The target is a protein adenylyltransferase from Methanotrichaceae.

Target sequence: MGTEMTGSNKEEEGSLDEILYILSKNKPVLAERYKVKSLGVFGSQVRGEARRDSDVDILVEFEETPDLFRFMDLEDDLVALLRRRVDLVTKRALKGNIGKRILSEVVEV

Starting minibinder sequence: MKSIKEEMKEYLKESYEKIIKKHGPEVLEKKRELFHELYALIVRIESGWENEDNKEEFKKEFNELMEELEKILEQ

Structure prediction before any mutation:
Amino acid sequence: MGTEMTGSNKEEEGSLDEILYILSKNKPVLAERYKVKSLGVFGSQVRGEARRDSDVDILVEFEETPDLFRFMDLEDDLVALLRRRVDLVTKRALKGNIGKRILSEVVEV
Amino acid sequence: MKSIKEEMKEYLKESYEKIIKKHGPEVLEKKRELFHELYALIVRIESGWENEDNKEEFKKEFNELMEELEKILEQ
Repeated sequence: MGTEMTGSNKEEEGSLDEILYILSKNKPVLAERYKVKSLGVFGSQVRGEARRDSDVDILVEFEETPDLFRFMDLEDDLVALLRRRVDLVTKRALKGNIGKRILSEVVEV
Repeated sequence: MKSIKEEMKEYLKESYEKIIKKHGPEVLEKKRELFHELYALIVRIESGWENEDNKEEFKKEFNELMEELEKILEQ
């Protein structure tokens, strides 16, 4: 879903909605290229606390866990797609209370 | 100026490269979870490190994983 009235607002009011749209549009390519099983957004974006320069926290699950270089390539591609800083976290790396908190708030693409 | 988060991401990438050079990529296949766990903590280092409720648990886990990484680097 593109923005309908881009010239009337400084930023799109659905910043989370725009992020989710871009991710859903590109998810098939990312799944093919990086073996992505699922994507979600968490953190300040979903809690409504994000500022213009806030990082986008993305939770990813892979069919096959990549090496670190492949993982960082995906993060770089997400930065390019969203034109924002991205912090990418694998679902398998979530542990303890921090992991439970992330899973409780994540919005899946 | 780089943030602490960005400096730590670079450190992890450099460590990964050193391990490949010294031990070959096969060691990294067995240690992929370590790197992803560290990356997950690094991206939250500013909030988790300074968040009073979870500060000590975060520091303990981070230091334990960093110690494991350093042992690999020294082997």

None of these binders has been made or assayed; all structures and binding outcomes are computed predictions.

The first candidate is Lys5Arg+Glu57Gly. In the starting design, the initial reference, Lys5 of helix 1 forms salt bridges with target Asp55 and Asp87, while Glu57 of helix 3 grazes target Gly96 and Asn97. The prediction for this pair is that binding goes down. No reliable pose emerges, so disturbed salt bridges and a helix loosened by glycine both remain conjectures.

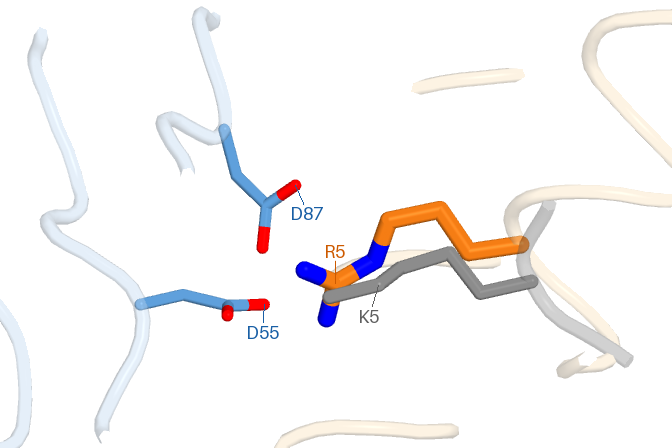
Lys5Arg laid onto the earlier pose, with the old side chain gray, the new one orange, and target Asp55 and Asp87 blue. Throughout, dashed lines are the polar contacts of just the one model drawn; the discussion ignores those that don't recur across predictions.

Lys13Val+Glu17Pro alters two helix 1 residues that rest on target Phe69, with Lys13 also reaching target Met72. For this variant, predicted affinity falls sharply relative to the reference. Its placement is uncertain, but proline, which cannot donate a backbone hydrogen bond, may disrupt the helix.

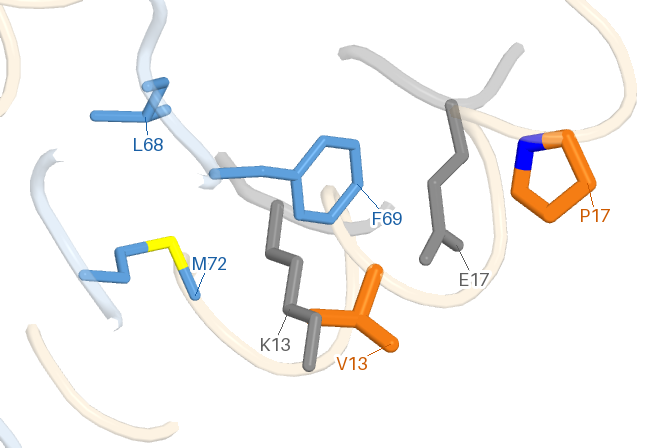
Lys13Val+Glu17Pro beside target Leu68, Phe69 and Met72.

In Leu12Ile+Lys13Arg+Glu37Pro, the outgoing Leu12 touches target Leu68, Lys13 meets target Phe69 and Met72, and Glu37 of helix 2 lies against target Ala93 and pairs with target Lys95. Were the binder to take on these edits, a large loss of binding would be expected. No dependable complex results; a proline in helix 2 and a forfeited salt bridge are plausible causes.

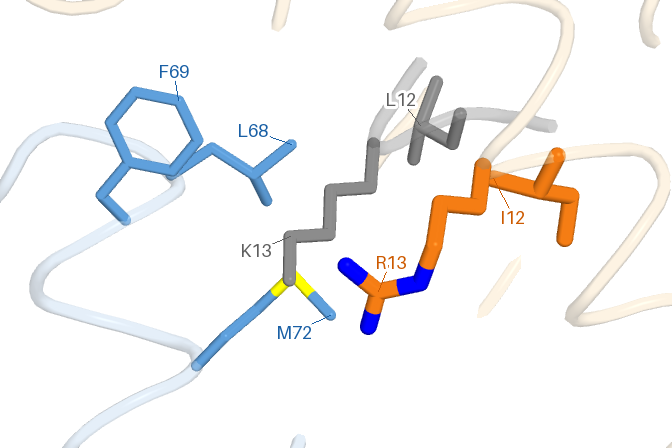
Leu12Ile+Lys13Arg laid onto the earlier pose, with target Leu68, Phe69 and Met72.

Leu12Arg+Glu17Arg+Arg44Lys replaces residues that touch, respectively, target Leu68, Phe69 and, faintly, Ile98. Computed binding is far down. The pose is unresolved, though two new arginines might be poorly tolerated beside a hydrophobic patch.

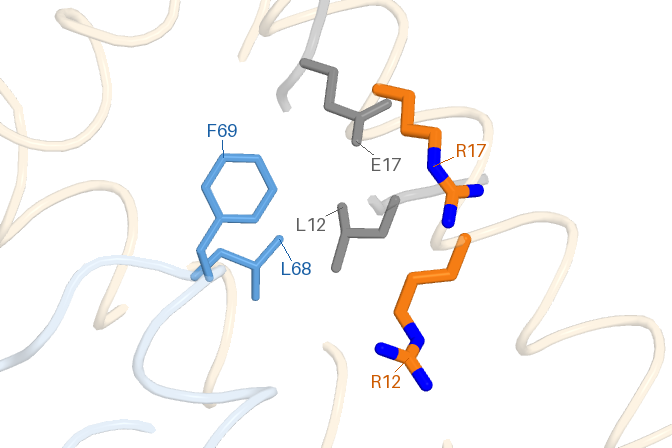
Leu12Arg+Glu17Arg laid onto the earlier pose, with target Leu68 and Phe69.

Arg32Asn+Ser47Asn+Glu67Ser changes one contacting residue: Arg32 of helix 2 hydrogen-bonds to the target backbone at Thr65 and leans on target Pro66 and Asp67. Predicted affinity rises, and this candidate becomes the reference. Asn32 bonds to the backbone of target Pro66, loop residue Asn47 bonds to target Asp87, and Ser67 has no stable partner. Binder Phe35 also gains contact with target Leu68, although Lys5 loses its bridge to target Asp55. The short amides may suit these polar sites, but no edit can be credited alone.

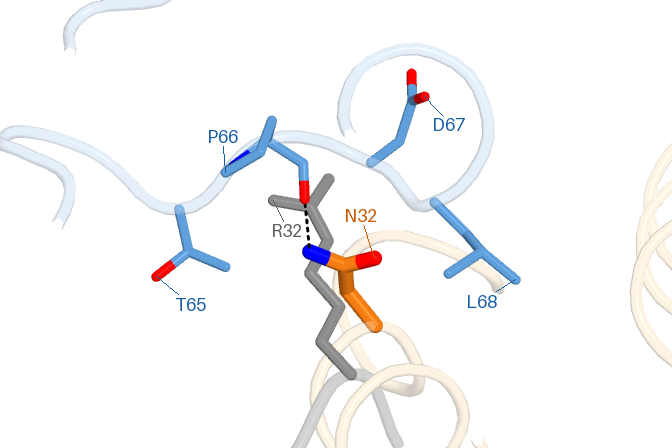
Arg32Asn beside target Thr65, Pro66, Asp67 and Leu68.

The next candidate is His23Gln+Val43Ile+Trp49Phe. In the new reference, His23 has no lasting contact, Val43 of helix 2 sits on target Val89 and Ala93, and loop residue Trp49 covers target Phe42, Ile98 and Ile102. Adopting these edits would bring a large predicted loss of binding. The pose shifts, Ile43 meets target Asp87 and Val89, and neither Gln23 nor Phe49 holds a contact. Losing the broad indole ring from a hydrophobic surface is one likely cost.

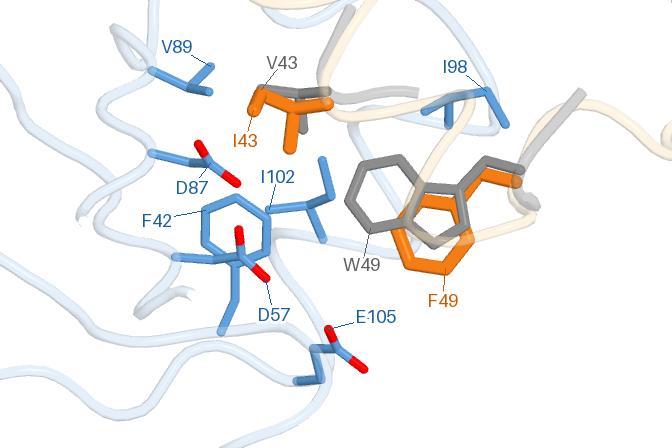
Val43Ile+Trp49Phe, with the old binder laid onto the new pose, among target Phe42, Asp87, Val89, Ile98 and Ile102.

Lys13Glu+Val43Ile+Trp49Phe repeats two of those edits and reverses the charge of Lys13, which lies on target Phe69 and Met72. The prediction is that binding drops steeply. Without a trustworthy pose, contacts cannot apportion the loss.

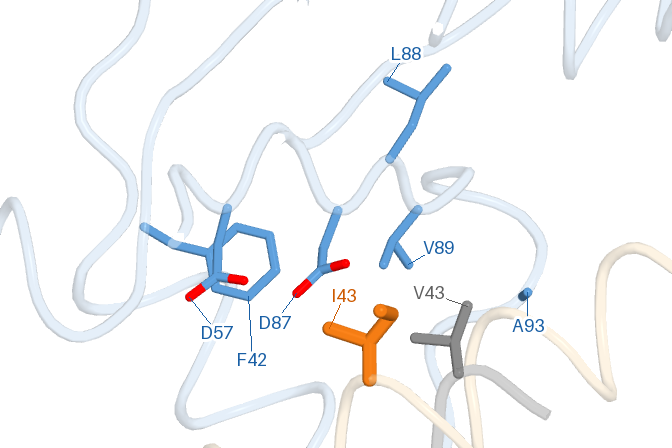
Val43Ile near target Phe42, Asp57, Asp87, Leu88, Val89 and Ala93.

His36Phe+Val43Ile combines the same valine edit with replacement of His36 in helix 2, which touches target Thr65, Phe71 and Arg92 and hydrogen-bonds to the backbone of target Pro66. Modelled affinity falls. Phe36 contacts target Thr65, Pro66, Leu68 and Phe71, Ile43 retains target Val89, and binder Glu37 loses a bridge to target Arg92. Phenylalanine cannot supply the histidine's hydrogen bond, which may contribute.

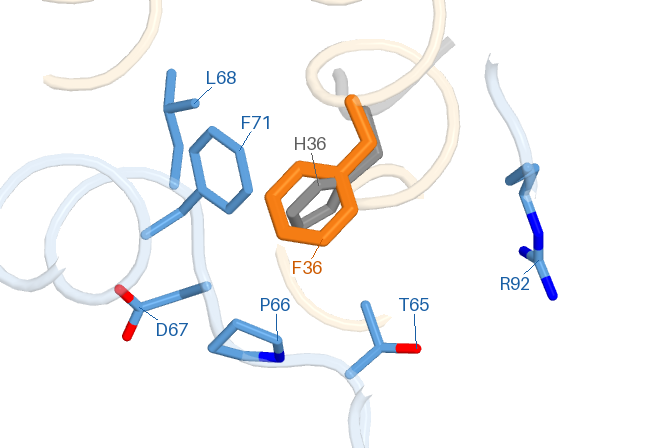
His36Phe among target Thr65, Pro66, Asp67, Leu68, Phe71 and Arg92.

Arg44Phe replaces a helix 2 arginine that lies against target Ala93 and Lys95, close to the latter's positive charge. With this edit, the expected result is an improvement in binding, and it is carried forward. Phe44 settles among target Phe42, Val89, Ile98 and Ile102, while binder Lys5 and Lys9 gain bridges to target Asp55 and Asp87, respectively. The benefit probably comes from exchanging charge repulsion for hydrophobic burial.

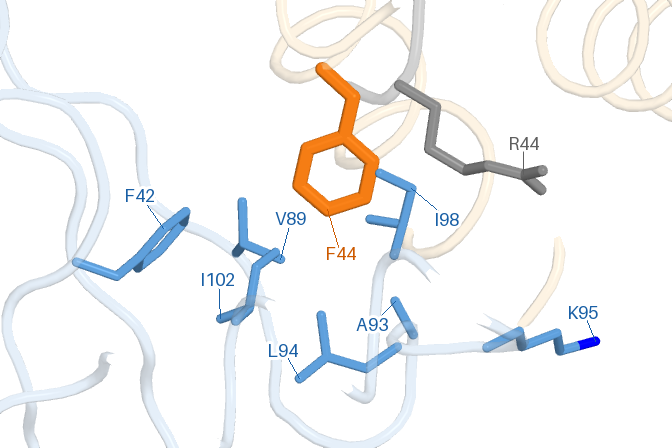
Arg44Phe among target Phe42, Val89, Ala93, Lys95, Ile98 and Ile102.

Lys13Glu+Trp49Phe edits the lysine on target Phe69 and Met72 and the tryptophan now spanning target Phe42, Gly43, Ile98, Arg101 and Ile102. Predicted binding is down. Glu13 keeps only target Met72; Phe49 keeps target Phe42 and Ile102 and bonds through its backbone to target Arg101. Both positions cover less surface, and either could be responsible.

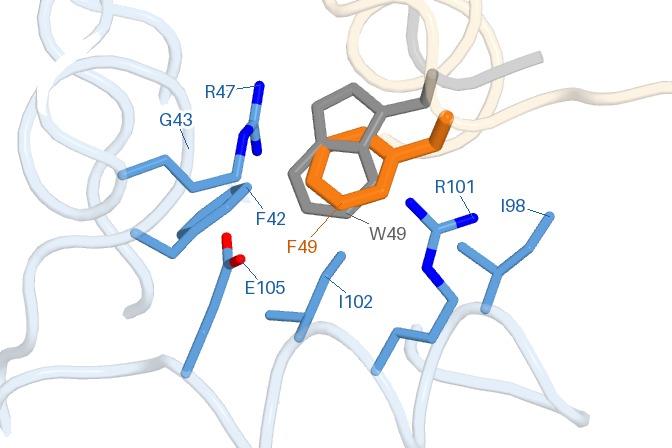
Trp49Phe among target Phe42, Gly43, Ile98, Arg101 and Ile102.

Leu12Phe+Ile20Tyr enlarges two helix 1 residues: Leu12 brushes target Leu68, and Ile20 rests on target Phe69. Computed affinity falls far below that of the reference. Phe12 gains no closer contact, Tyr20 leaves its partner, and binder Tyr16 loses its hydrogen bond to the backbone of target Leu68. Salt bridges also rearrange, suggesting that the added bulk unsettles helix 1.

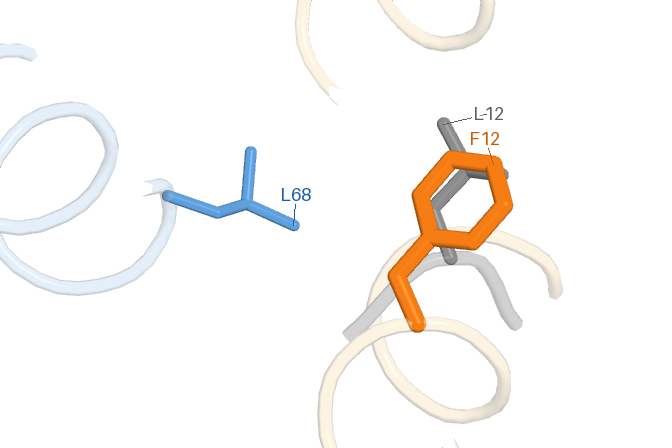
Leu12Phe beside target Leu68.

Val43Ile alone adds one carbon to a side chain touching target Asp87 and Val89. Were the binder to adopt it, essentially no change in binding would be expected, so valine stays. Ile43 keeps both partners. This tolerance suggests that the earlier losses involving Val43Ile owed more to the accompanying edits, although the reference has since changed.

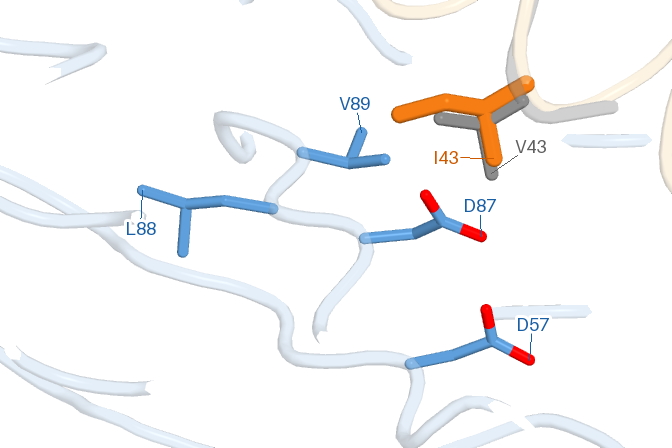
Val43Ile beside target Asp57, Asp87, Leu88 and Val89.

Glu50Val+Asn54Thr alters the loop before helix 3, where Glu50 has no steady partner and Asn54 skims target Ile98 and Arg101. Predicted binding is up, making this the reference. Val50 makes no lasting contact, but Thr54 rests on target Ile98, and binder Glu57 now meets target Gly96 and bonds to the backbone of target Asn97. A better seated loop may outweigh the loss of binder Asn47's hydrogen bonds and of binder Phe58's contact with target Ile98; the two edits cannot be separated.

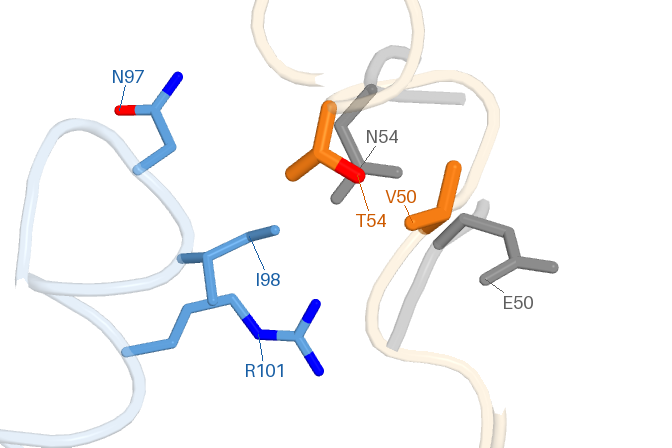
Glu50Val+Asn54Thr near target Asn97, Ile98 and Arg101.

Lys13Glu alone changes a residue whose only partner is now target Met72. For this variant, predicted affinity falls steeply. Glu13 retains that partner, so contacts do not explain the result. One possibility is that a negative charge is unwelcome facing a surface that includes target Glu75.

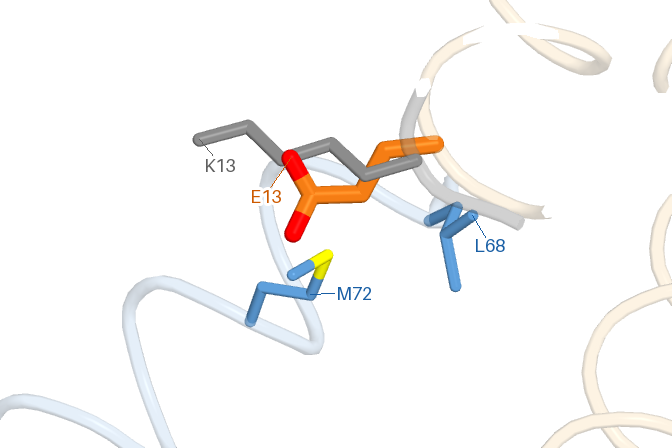
Lys13Glu beside target Leu68 and Met72.

Lys9Arg preserves the charge of a helix 1 residue that bridges target Glu75 and Asp87. Taking it on would cause a large loss of modelled binding. Arg9 pairs with target Glu75 and Asp76 and engages target Met72, while binder Lys5 loses target Asp55 and binder Glu46 approaches the like-charged target Asp87. The longer side chain seems to pull the charge network into a poorer arrangement.

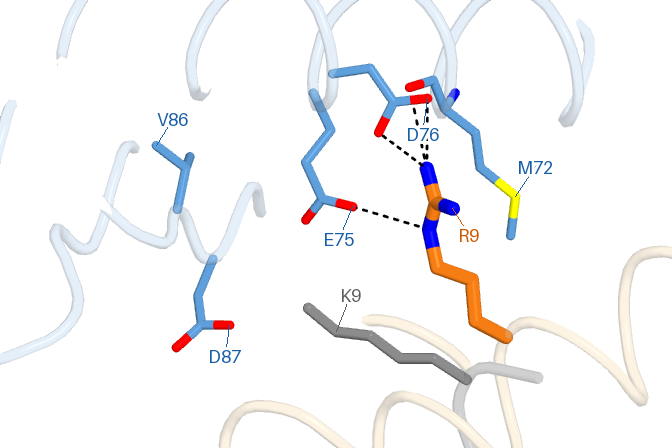
Lys9Arg among target Met72, Glu75, Asp76, Val86 and Asp87.

Glu37Asp+Ala40Tyr modifies helix 2, where Glu37 lies along target Ala93 and Lys95, pairing with the latter, and Ala40 just reaches target Val89 and Ala93. Binding is predicted to be far down. Asp37 keeps only the salt bridge; Tyr40 contacts target Val89, Ala93 and Leu94 and bonds to the backbone of target Lys95. Binder Tyr39, Trp49 and Glu57 each lose a contact, so crowding by tyrosine, the shorter acid, or both may be at fault.

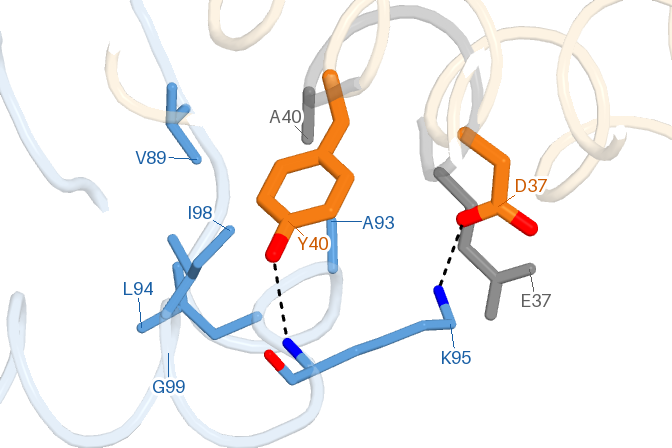
Glu37Asp+Ala40Tyr among target Val89, Ala93, Leu94, Lys95, Ile98 and Gly99.

Ile20Arg places a charge where isoleucine rests on target Phe69. Predicted affinity stays about level, and the reference is retained. Arg20 only grazes that ring, and binder Tyr16 loses its hydrogen bond, but binder Leu12 closes on target Leu68, perhaps compensating.

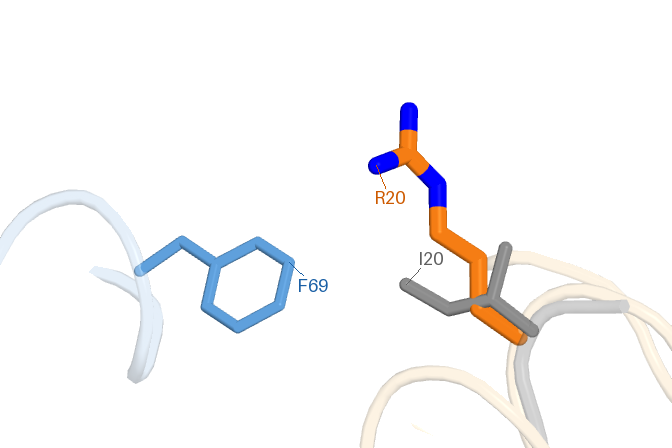
Ile20Arg beside target Phe69.

The best design overall carries Arg32Asn+Arg44Phe+Ser47Asn+Glu50Val+Asn54Thr+Glu67Ser. Its interface is modelled with confidence, and it is predicted to bind far better than the starting design.

Final sequence: MKSIKEEMKEYLKESYEKIIKKHGPEVLEKKNELFHELYALIVFIENGWVNEDTKEEFKKEFNELMSELEKILEQ

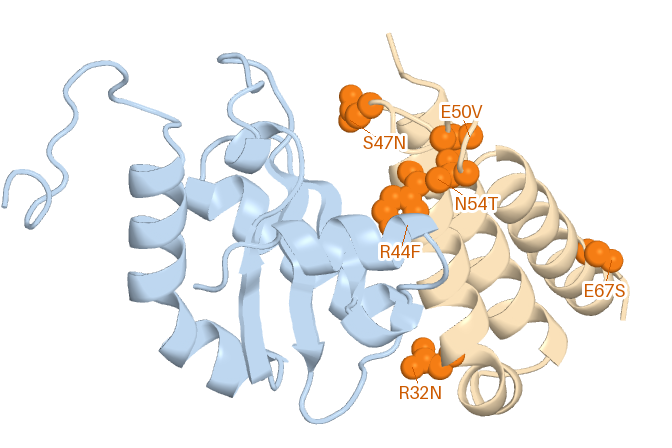
The final complex, with the target pale blue, the binder pale orange, and side chains that differ from the start as orange spheres.

The predictions favor a binder that covers two hydrophobic patches and complements the nearby charges. The patch formed by target Phe42, Val89, Ile98 and Ile102 suits large aromatics, Phe44 and Trp49, flanked by valine or isoleucine at 43 and the Val50 and Thr54 loop. The other, formed by target Leu68, Phe69, Phe71 and Met72, receives binder Tyr16, Phe35 and Tyr39, while binder Asn32 and His36 donate hydrogen bonds to the backbone of target Pro66. Lysines at 5 and 9 meet target Asp55, Glu75 and Asp87, and glutamates at 33, 37 and 61 meet target Arg92 and Lys95.

The predictions disfavor glutamate at binder position 13 and arginine at 9 or 44. On the weaker evidence of combined edits, they also argue against prolines within the helices, phenylalanine at 36 or 49, and bulky aromatics at 12, 20 or 40.